Fitting a nanobody to a charged helix of ribosome hibernation promoting factor

A helix that mixes acidic, basic and oily side chains poses a chemical problem: a binder must cover the oily parts without stranding charged groups away from water. The target here, ribosome hibernation promoting factor from Kiritimatiellota, presents such a helix beside its N-terminal strand. All structures and binding effects below are computed predictions, not laboratory measurements.

Target sequence: MQVHITGRHVEISDGIREHIYGKVERTLIDFPRVEDVRIILELQKLVHTAEVLVQGKKIHVEGKASSENMYTSIDDALTKAESQLRKQHQKVQDIHHHPAS

Starting nanobody: QVQLQESGGGLVQAGGSLRLSCAASGQTSSIRAMGWFRQAPGKEREFVALIYRSITATYYADSVQGRFTISRDNAETTVYLQMNSLKPEDTAVYYCAAAPPSRYTGRNDMDYWGQGTQVTVSS

Predicted structure:
Amino acid sequence: MQVHITGRHVEISDGIREHIYGKVERTLIDFPRVEDVRIILELQKLVHTAEVLVQGKKIHVEGKASSENMYTSIDDALTKAESQLRKQHQKVQDIHHHPAS
Amino acid sequence: QVQLQESGGGLVQAGGSLRLSCAASGQTSSIRAMGWFRQAPGKEREFVALIYRSITATYYADSVQGRFTISRDNAETTVYLQMNSLKPEDTAVYYCAAAPPSRYTGRNDMDYWGQGTQVTVSS
């Protein structure tokens, strides 16, 4: 799994980078088909925005969050992306159960 | 419970190389990151390198970037630090450390520590 982090008008400190890696490691471990995680961080007038794109084989989900704290925005964005992964996973299971294969 | 055991420390001349090893035992499946730290006499312990279990990423302190390489074996219970182009300022006790999945940050959230191995670089 590859992790790419981009800052828009914000420096990506070692603390932020380590937080992202640790959170990704914890949050996305249950999804072995994830191949790439792209994270865009933006600061605009004290609004800290994190946008997460998760990609893999038959995987394409996003999560976005804003707050007054970049660490909170990162956590919330990843939680939203995880929720979308679970929804997409359940849709695939429903196809296999509902219309016969 | 995780136990960490370092080895490979010693005396080496400036410009030389050493390879440190850290063997993890116990509940090693809970480890999400492993790293190396060092403490020189009269200084605070400082971060050296970190490797993650699932993410294809390694992370280095600026002072060792390009000279040191962290790696792990396929069983994922042993982590190595290859130290090249050693300088006298690299002289320190080197500690292995490990982080479980309950933390979001790597270097400040190490729960398990080894006893340390001495590295001495002579000029």

Residues are numbered sequentially along each chain, without an antibody numbering scheme. The nanobody's CDR2 loop lies against target Met1, Val3, Tyr21, Val24 and Glu25, while CDR3 reaches target Glu18 and Arg26. Every change is in the binder, and each mutant is made from and compared with the template, the best design so far.

Problem: Binder Tyr52 in CDR2 rests on target Tyr21 and Glu25, and binder Arg107 in CDR3 forms salt bridges with target Asp14 and Glu18. Does p.Tyr52Glu + p.Arg107Asn give the target a stronger partner?

Solution: No, a weaker one is predicted, with no reliable placement. Adding an acid and removing a base probably both suit this acidic surface poorly.

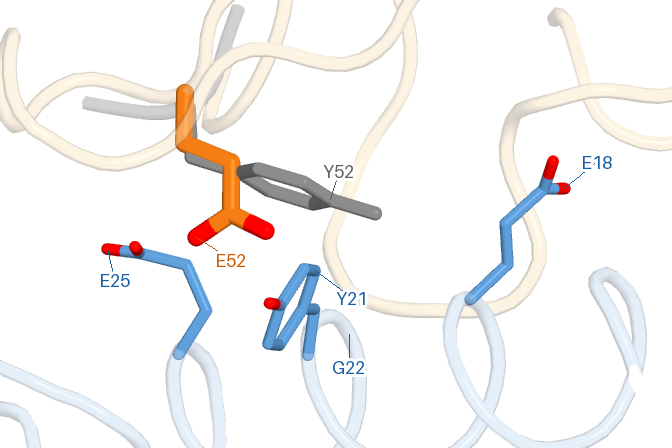
The p.Tyr52Glu change, laid onto the template's pose, with the old side chain gray, the new one orange and target Glu18, Tyr21, Gly22 and Glu25 blue. The close-ups each come from a single predicted structure, whose polar contacts are dashed; the discussion ignores those that don't recur across predictions.

Problem: Binder Arg32 in CDR1 touches target Ile29, and binder Thr56 in CDR2 makes a backbone hydrogen bond with target Met1. Binder Tyr104 in CDR3 lies on target His19, Lys23 and Arg26, hydrogen bonding to the last. How does p.Arg32Glu + p.Thr56Asn + p.Tyr104Thr compare with the template in affinity?

Solution: It is predicted to fall short, and its position is uncertain. With three separate sites altered, the cause cannot be assigned.

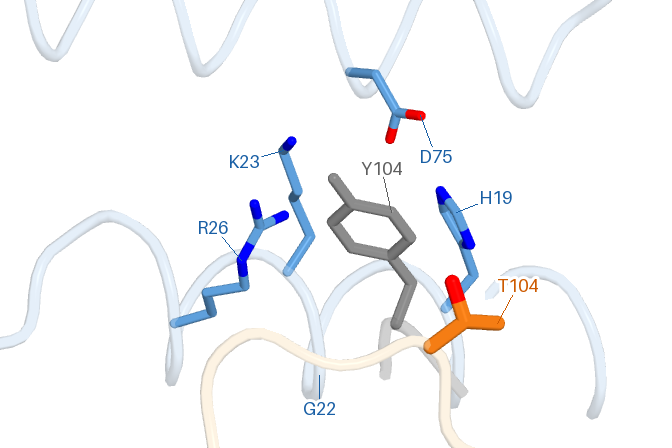
The p.Tyr104Thr change, laid onto the template's pose, near target His19, Lys23 and Arg26.

Problem: Binder Tyr52 covers target Tyr21 and Glu25, whereas binder Thr105 in CDR3 only grazes target Glu18. Is the binder improved by p.Tyr52Pro + p.Thr105Leu?

Solution: It appears not; predicted binding worsens, and no clear arrangement emerges. Proline removes the aromatic ring and restricts the backbone, which may unsettle CDR2, though the leucine could also contribute.

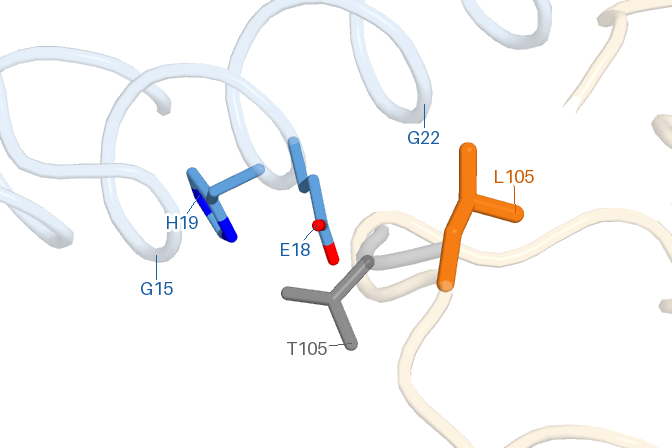
The p.Thr105Leu change, laid onto the template's pose, near target Glu18, His19 and Gly22.

Problem: In CDR2, binder Arg53 brushes target Glu25, and binder Ser54 hydrogen bonds to that glutamate through both backbone and side chain. How does p.Arg53Thr + p.Ser54Glu fare?

Solution: It fares worse in the prediction and cannot be placed with confidence. Losing a positive charge and adding a negative one beside target Glu25 plausibly causes repulsion.

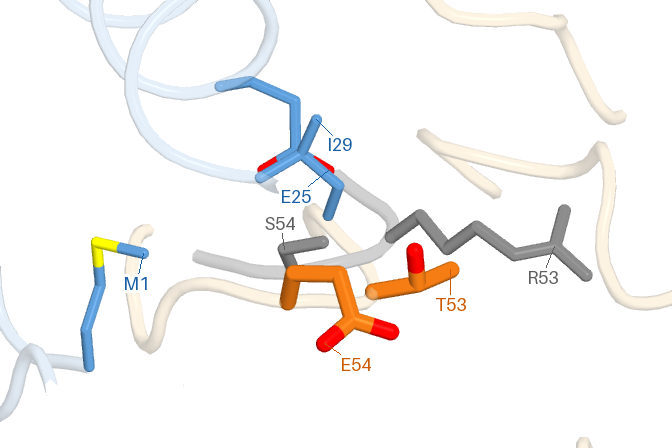
The p.Arg53Thr + p.Ser54Glu changes near target Met1, Glu25 and Ile29.

Problem: Binder Tyr104 sits against target His19, Lys23 and Arg26, and binder Arg107 pairs with target Asp14 and Glu18. Does p.Tyr104Asp + p.Arg107Leu make a stronger partner?

Solution: No, the modelled partner is weaker, and its placement is doubtful. Aspartate might seem suited to its basic neighbours, but it is costly to strip of water, and leucine cannot replace a salt bridge.

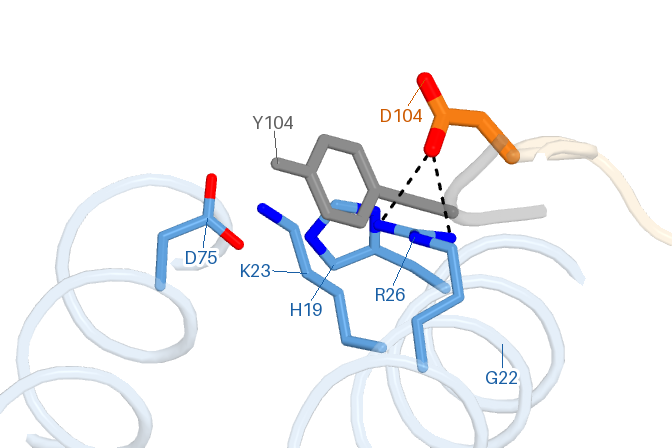
The p.Tyr104Asp change near target His19, Lys23 and Arg26.

Problem: Binder Ile55 in CDR2 nestles among target Val3, Tyr21, Val24 and Glu25, with a backbone hydrogen bond to Glu25. Binder Tyr104 still lies on target His19, Lys23 and Arg26. How does p.Ile55Val + p.Tyr104Val compare in affinity?

Solution: It is predicted to outperform the template and replaces it. Binder Val55 keeps the isoleucine's contacts and adds target Met1, while binder Val104 only skims target Lys23. Binder Tyr52 now reaches target Gly22, and binder Tyr59 hydrogen bonds to the backbone of target Asp14. Smaller side chains may let the loops settle more closely, though neither change is tested alone. The tyrosine at 104 is evidently dispensable.

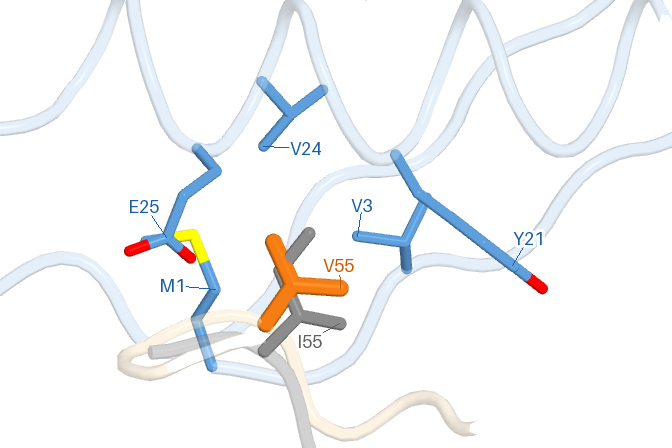
The p.Ile55Val change among target Met1, Val3, Tyr21, Val24 and Glu25.

Problem: Binder Arg53 is in slight contact with target Glu25, and binder Val55 fills the largely oily patch around target Val3 and Val24. Is the binder improved by p.Arg53Tyr + p.Val55Thr?

Solution: It appears not; predicted binding worsens greatly, with no dependable pose. Threonine has valine's shape but would bring a hydroxyl into that patch, a likely penalty alongside the loss of arginine's charge.

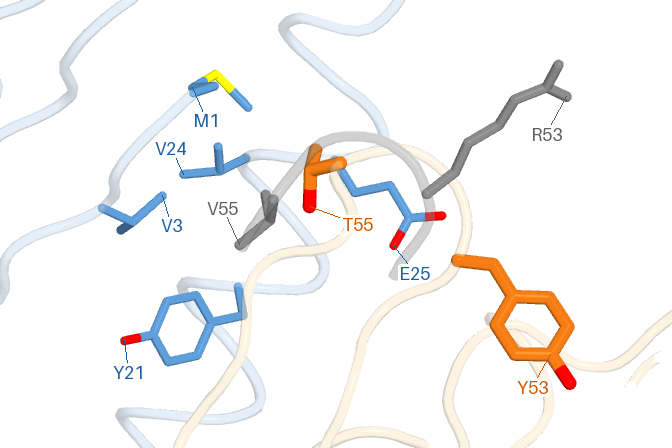
The p.Arg53Tyr + p.Val55Thr changes near target Val3, Tyr21, Val24 and Glu25.

Problem: The backbone of binder Val55 hydrogen bonds to target Glu25. Its neighbour Thr56 bonds to the backbone of target Met1 and leans on target Gln2. How does p.Val55Pro + p.Thr56Ser fare?

Solution: It is computed to fare much worse, and the complex is poorly defined. Proline has no backbone NH to offer the glutamate, and serine lacks threonine's methyl group, so both bonding and packing may suffer.

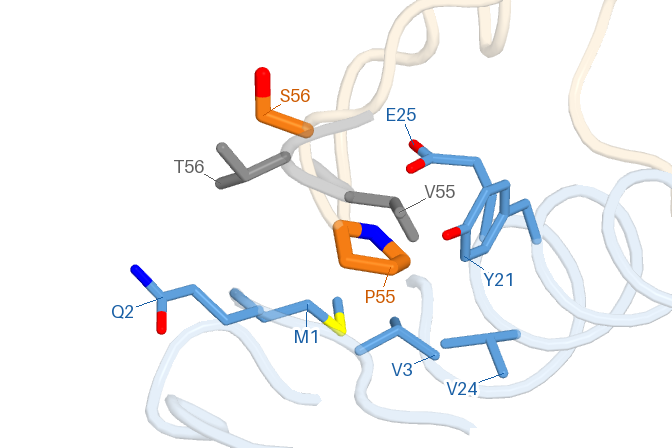
The p.Val55Pro + p.Thr56Ser changes, laid onto the template's pose, near target Met1, Gln2, Val3 and Glu25.

Problem: Binder Pro101 in CDR3 lies at the fringe of target Arg26 and Ile29, while binder Arg107 holds target Glu18 by a salt bridge and a backbone hydrogen bond. Does p.Pro101Glu + p.Arg107Gly yield a stronger partner?

Solution: No, a far weaker one is expected, without a settled position. Glycine gives up the salt bridge, and both changes may make CDR3 more flexible.

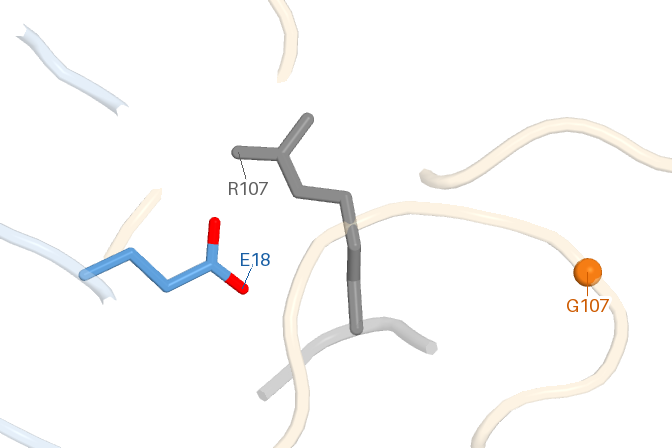
The p.Arg107Gly change, laid onto the template's pose, beside target Glu18.

Problem: Binder Arg32 now forms a salt bridge with target Glu25 and also touches target Ile29. Binder Leu50 in CDR2 grazes target Glu18, and binder Thr105 grazes target Gly22 and Glu25. How does p.Arg32Asp + p.Leu50Tyr + p.Thr105Gln compare in affinity?

Solution: It falls far short in the prediction, and no trustworthy pose is found. An acid facing target Glu25 is one suspect; crowding by the two larger side chains is another.

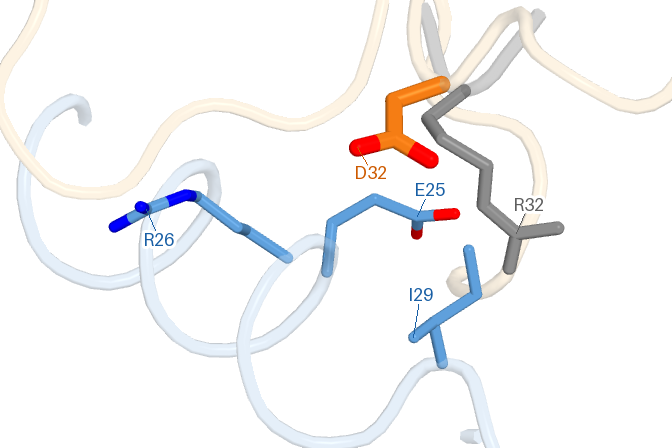
The p.Arg32Asp change, laid onto the template's pose, near target Glu25, Arg26 and Ile29.

Problem: Binder Arg53 has only a glancing contact with target Glu25, as does binder Arg103 in CDR3 with target Arg26. Is the binder improved by p.Arg53Lys + p.Arg103Lys?

Solution: It appears not; modelled binding worsens and the placement becomes uncertain. Both charges are preserved, and such light contacts do not explain the loss.

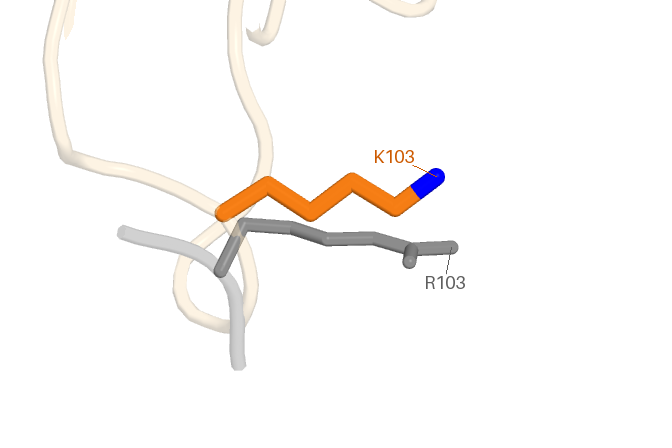
The p.Arg103Lys change, with no target residue close enough to be drawn.

Problem: Binder Val55 is surrounded by target Met1, Val3, Tyr21, Val24 and Glu25, and binder Gly106 in CDR3 just reaches target Glu18. How does p.Val55Glu + p.Gly106Asn fare?

Solution: It is predicted to fare much worse, with no convincing fit. A carboxylate among oily groups and beside another glutamate is probably costly, and the loop may also miss its glycine.

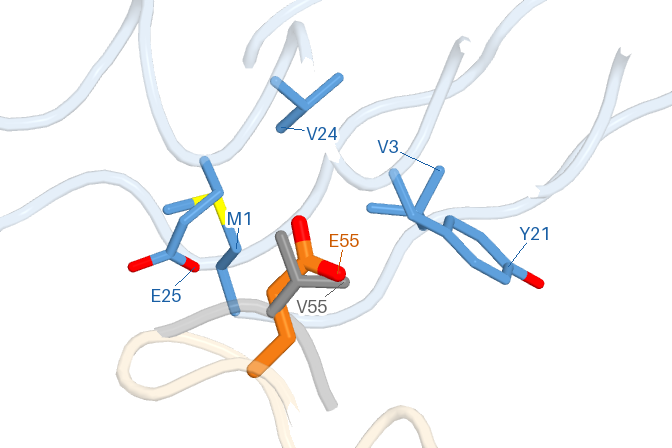
The p.Val55Glu change, laid onto the template's pose, among target Met1, Val3, Tyr21, Val24 and Glu25.

Problem: Binder Val55 occupies the oily patch, and binder Thr56 holds target Met1 and Gln2. Does p.Val55Ile + p.Thr56Asn give the target a stronger partner?

Solution: No, a far weaker one is predicted, and its pose is unreliable. Isoleucine fitted in the starting design, so suspicion falls on asparagine, which may support strand pairing less well than the branched threonine. Undoing the earlier valine change could add to the loss.

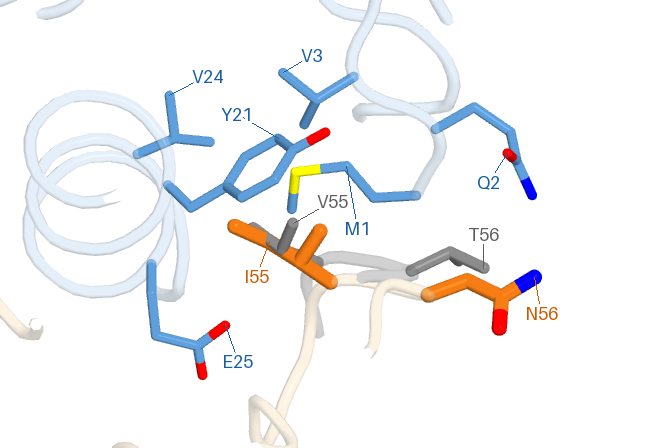
The p.Val55Ile + p.Thr56Asn changes near target Met1, Gln2, Val3 and Tyr21.

Problem: Binder Arg32 pairs with target Glu25 and touches target Ile29. Binder Ser54 hydrogen bonds to the same glutamate and to the backbone of target Met1. How does p.Arg32Ser + p.Ser54Lys compare in affinity?

Solution: It outperforms the template in the prediction and takes its place. Binder Ser32 hydrogen bonds to target Glu25, and binder Lys54 keeps the backbone bonds while lying against target Glu25 and Ile29. Binder Arg53 gains a backbone bond to that glutamate. Elsewhere, binder Tyr59 loses its bond to target Asp14, and the binder's framework Asp62 moves clear of that like charge. The pair may work as an exchange, with lysine supplying the positive charge and packing that arginine gives up.

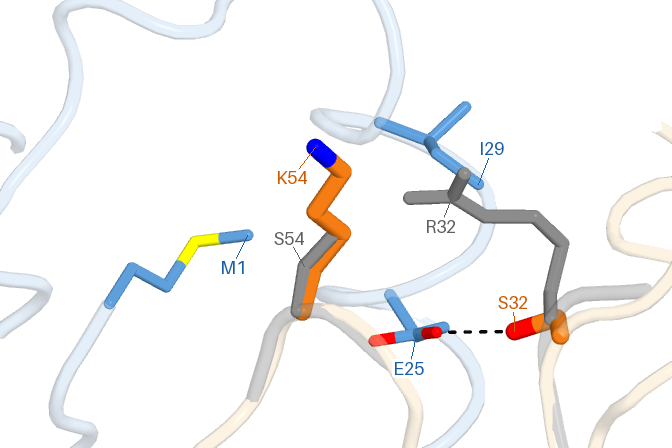
The p.Arg32Ser + p.Ser54Lys changes near target Met1, Glu25 and Ile29.

Problem: Binder Tyr59 in CDR2 lies on target Arg17, Glu18 and Tyr21, hydrogen bonding to the backbone of the first two. Binder Pro101 touches target Ile29, and binder Thr105 skims target Glu18, His19 and Gly22. Is the binder improved by p.Tyr59Ser + p.Pro101Val + p.Thr105Pro?

Solution: It appears so, by a large predicted margin, and this becomes the template. Binder Ser59 touches only target Glu18, but CDR3 engages more fully. Binder Val101 stays on target Ile29, and both it and binder Ser102 make backbone hydrogen bonds to target Arg26. Binder Pro105 rests on target Gly22 and Glu25, and binder Val104 on target Gly22 and Lys23. The costs include binder Ser32's hydrogen bond, Tyr52's contact with target Gly22 and Arg107's backbone bond. The reshaped loop probably fits closer where glycine leaves the helix exposed, though the credit belongs to the trio.

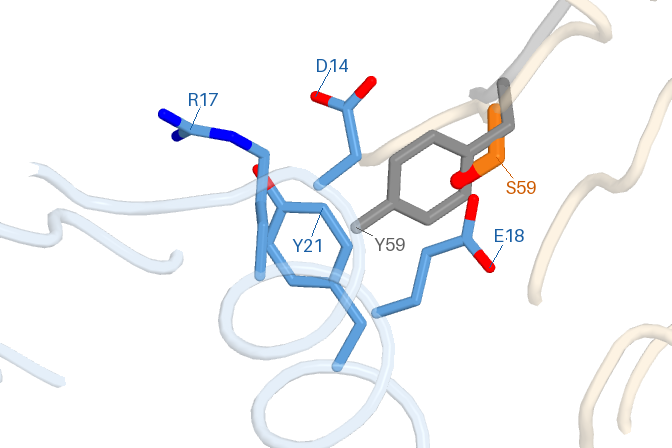
The p.Tyr59Ser change near target Asp14, Arg17, Glu18 and Tyr21.

Problem: Binder Lys54 lies on target Met1 and Ile29, binder Val101 holds target Arg26 and Ile29, and binder Val104 covers target Gly22, Lys23 and Arg26. How does p.Lys54Ser + p.Val101Pro + p.Val104Tyr fare?

Solution: It fares much worse in the prediction. Binder Ser54 regains its side-chain bond to target Glu25 but loses the lysine's packing, and binder Arg53 loses its backbone bond. Binder Pro101 merely brushes target Arg26, while binder Tyr104 shifts to target His19 and Lys23 and bonds to target Asp75. The new hydrogen bonds apparently cannot repay the looser fit around target Arg26 and Ile29.

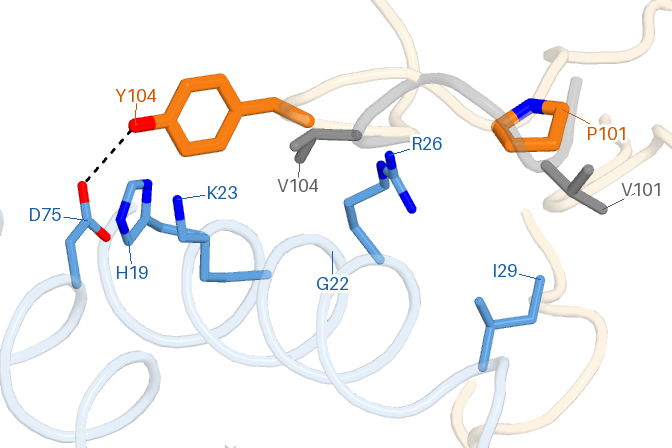
The p.Val101Pro + p.Val104Tyr changes near target His19, Lys23, Arg26, Ile29 and Asp75.

Problem: Binder Arg103 grazes target Arg26, and binder Arg107 forms a salt bridge with target Glu18. Does p.Arg103Lys + p.Arg107Lys make a stronger partner?

Solution: No, a roughly equivalent one is predicted, and the template stays. Binder Lys103 remains peripheral and Lys107 keeps the salt bridge, suggesting that charge is what matters at 107. The tolerance of Lys103 also points to p.Arg53Lys as the earlier liability, although that template was different.

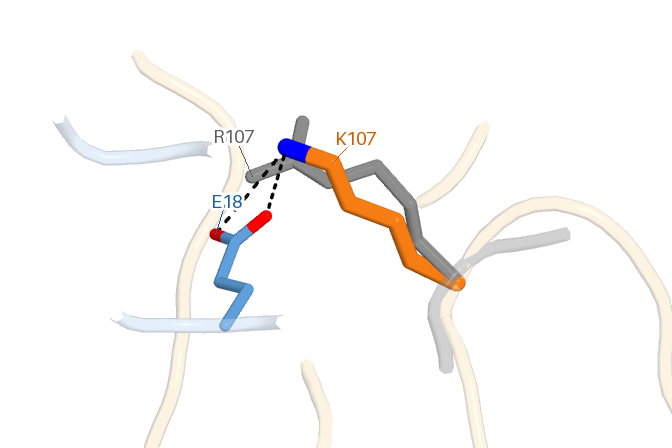
The p.Arg107Lys change beside target Glu18.

The best design overall carries p.Arg32Ser + p.Ser54Lys + p.Ile55Val + p.Tyr59Ser + p.Pro101Val + p.Tyr104Val + p.Thr105Pro. It is predicted to bind far better than the start, with a confidently modelled interface.

Final nanobody: QVQLQESGGGLVQAGGSLRLSCAASGQTSSISAMGWFRQAPGKEREFVALIYRKVTATSYADSVQGRFTISRDNAETTVYLQMNSLKPEDTAVYYCAAAPVSRVPGRNDMDYWGQGTQVTVSS

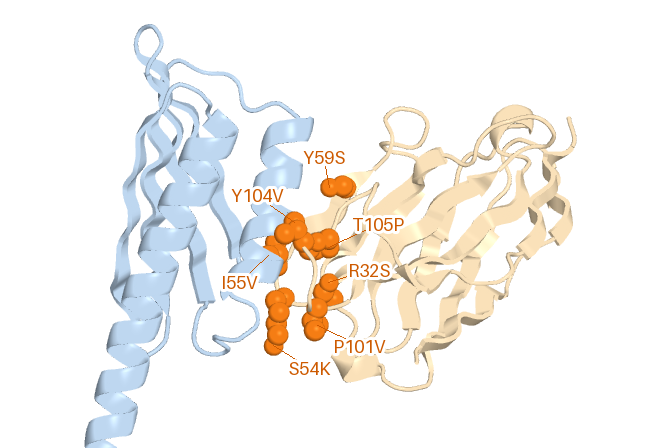
The whole final complex, with the target pale blue, the binder pale orange and side chains that differ from the start as orange spheres.

What does this target want? The predictions favor a CDR2 whose backbone bonds to target Met1 and Glu25, with a small oily valine at binder position 55, threonine at 56 and tyrosine at 52 against target Tyr21. Around target Glu25, they favor keeping binder Arg53 and pairing Ser32 with Lys54. In CDR3, they favor compact nonpolar residues, Val101, Val104 and Pro105, along the helix from target Gly22 to Ile29, with backbone bonds to target Arg26. These come with a small serine at binder position 59 and either arginine or lysine at 107 for target Glu18.

The predictions disfavor acids at binder positions 32, 52 and 54 near target Glu25, polar residues or proline at 55, asparagine or serine at 56, and an uncharged residue at 107. Because every mutant combines changes, these preferences are inferences about combinations, and none is established for a single position.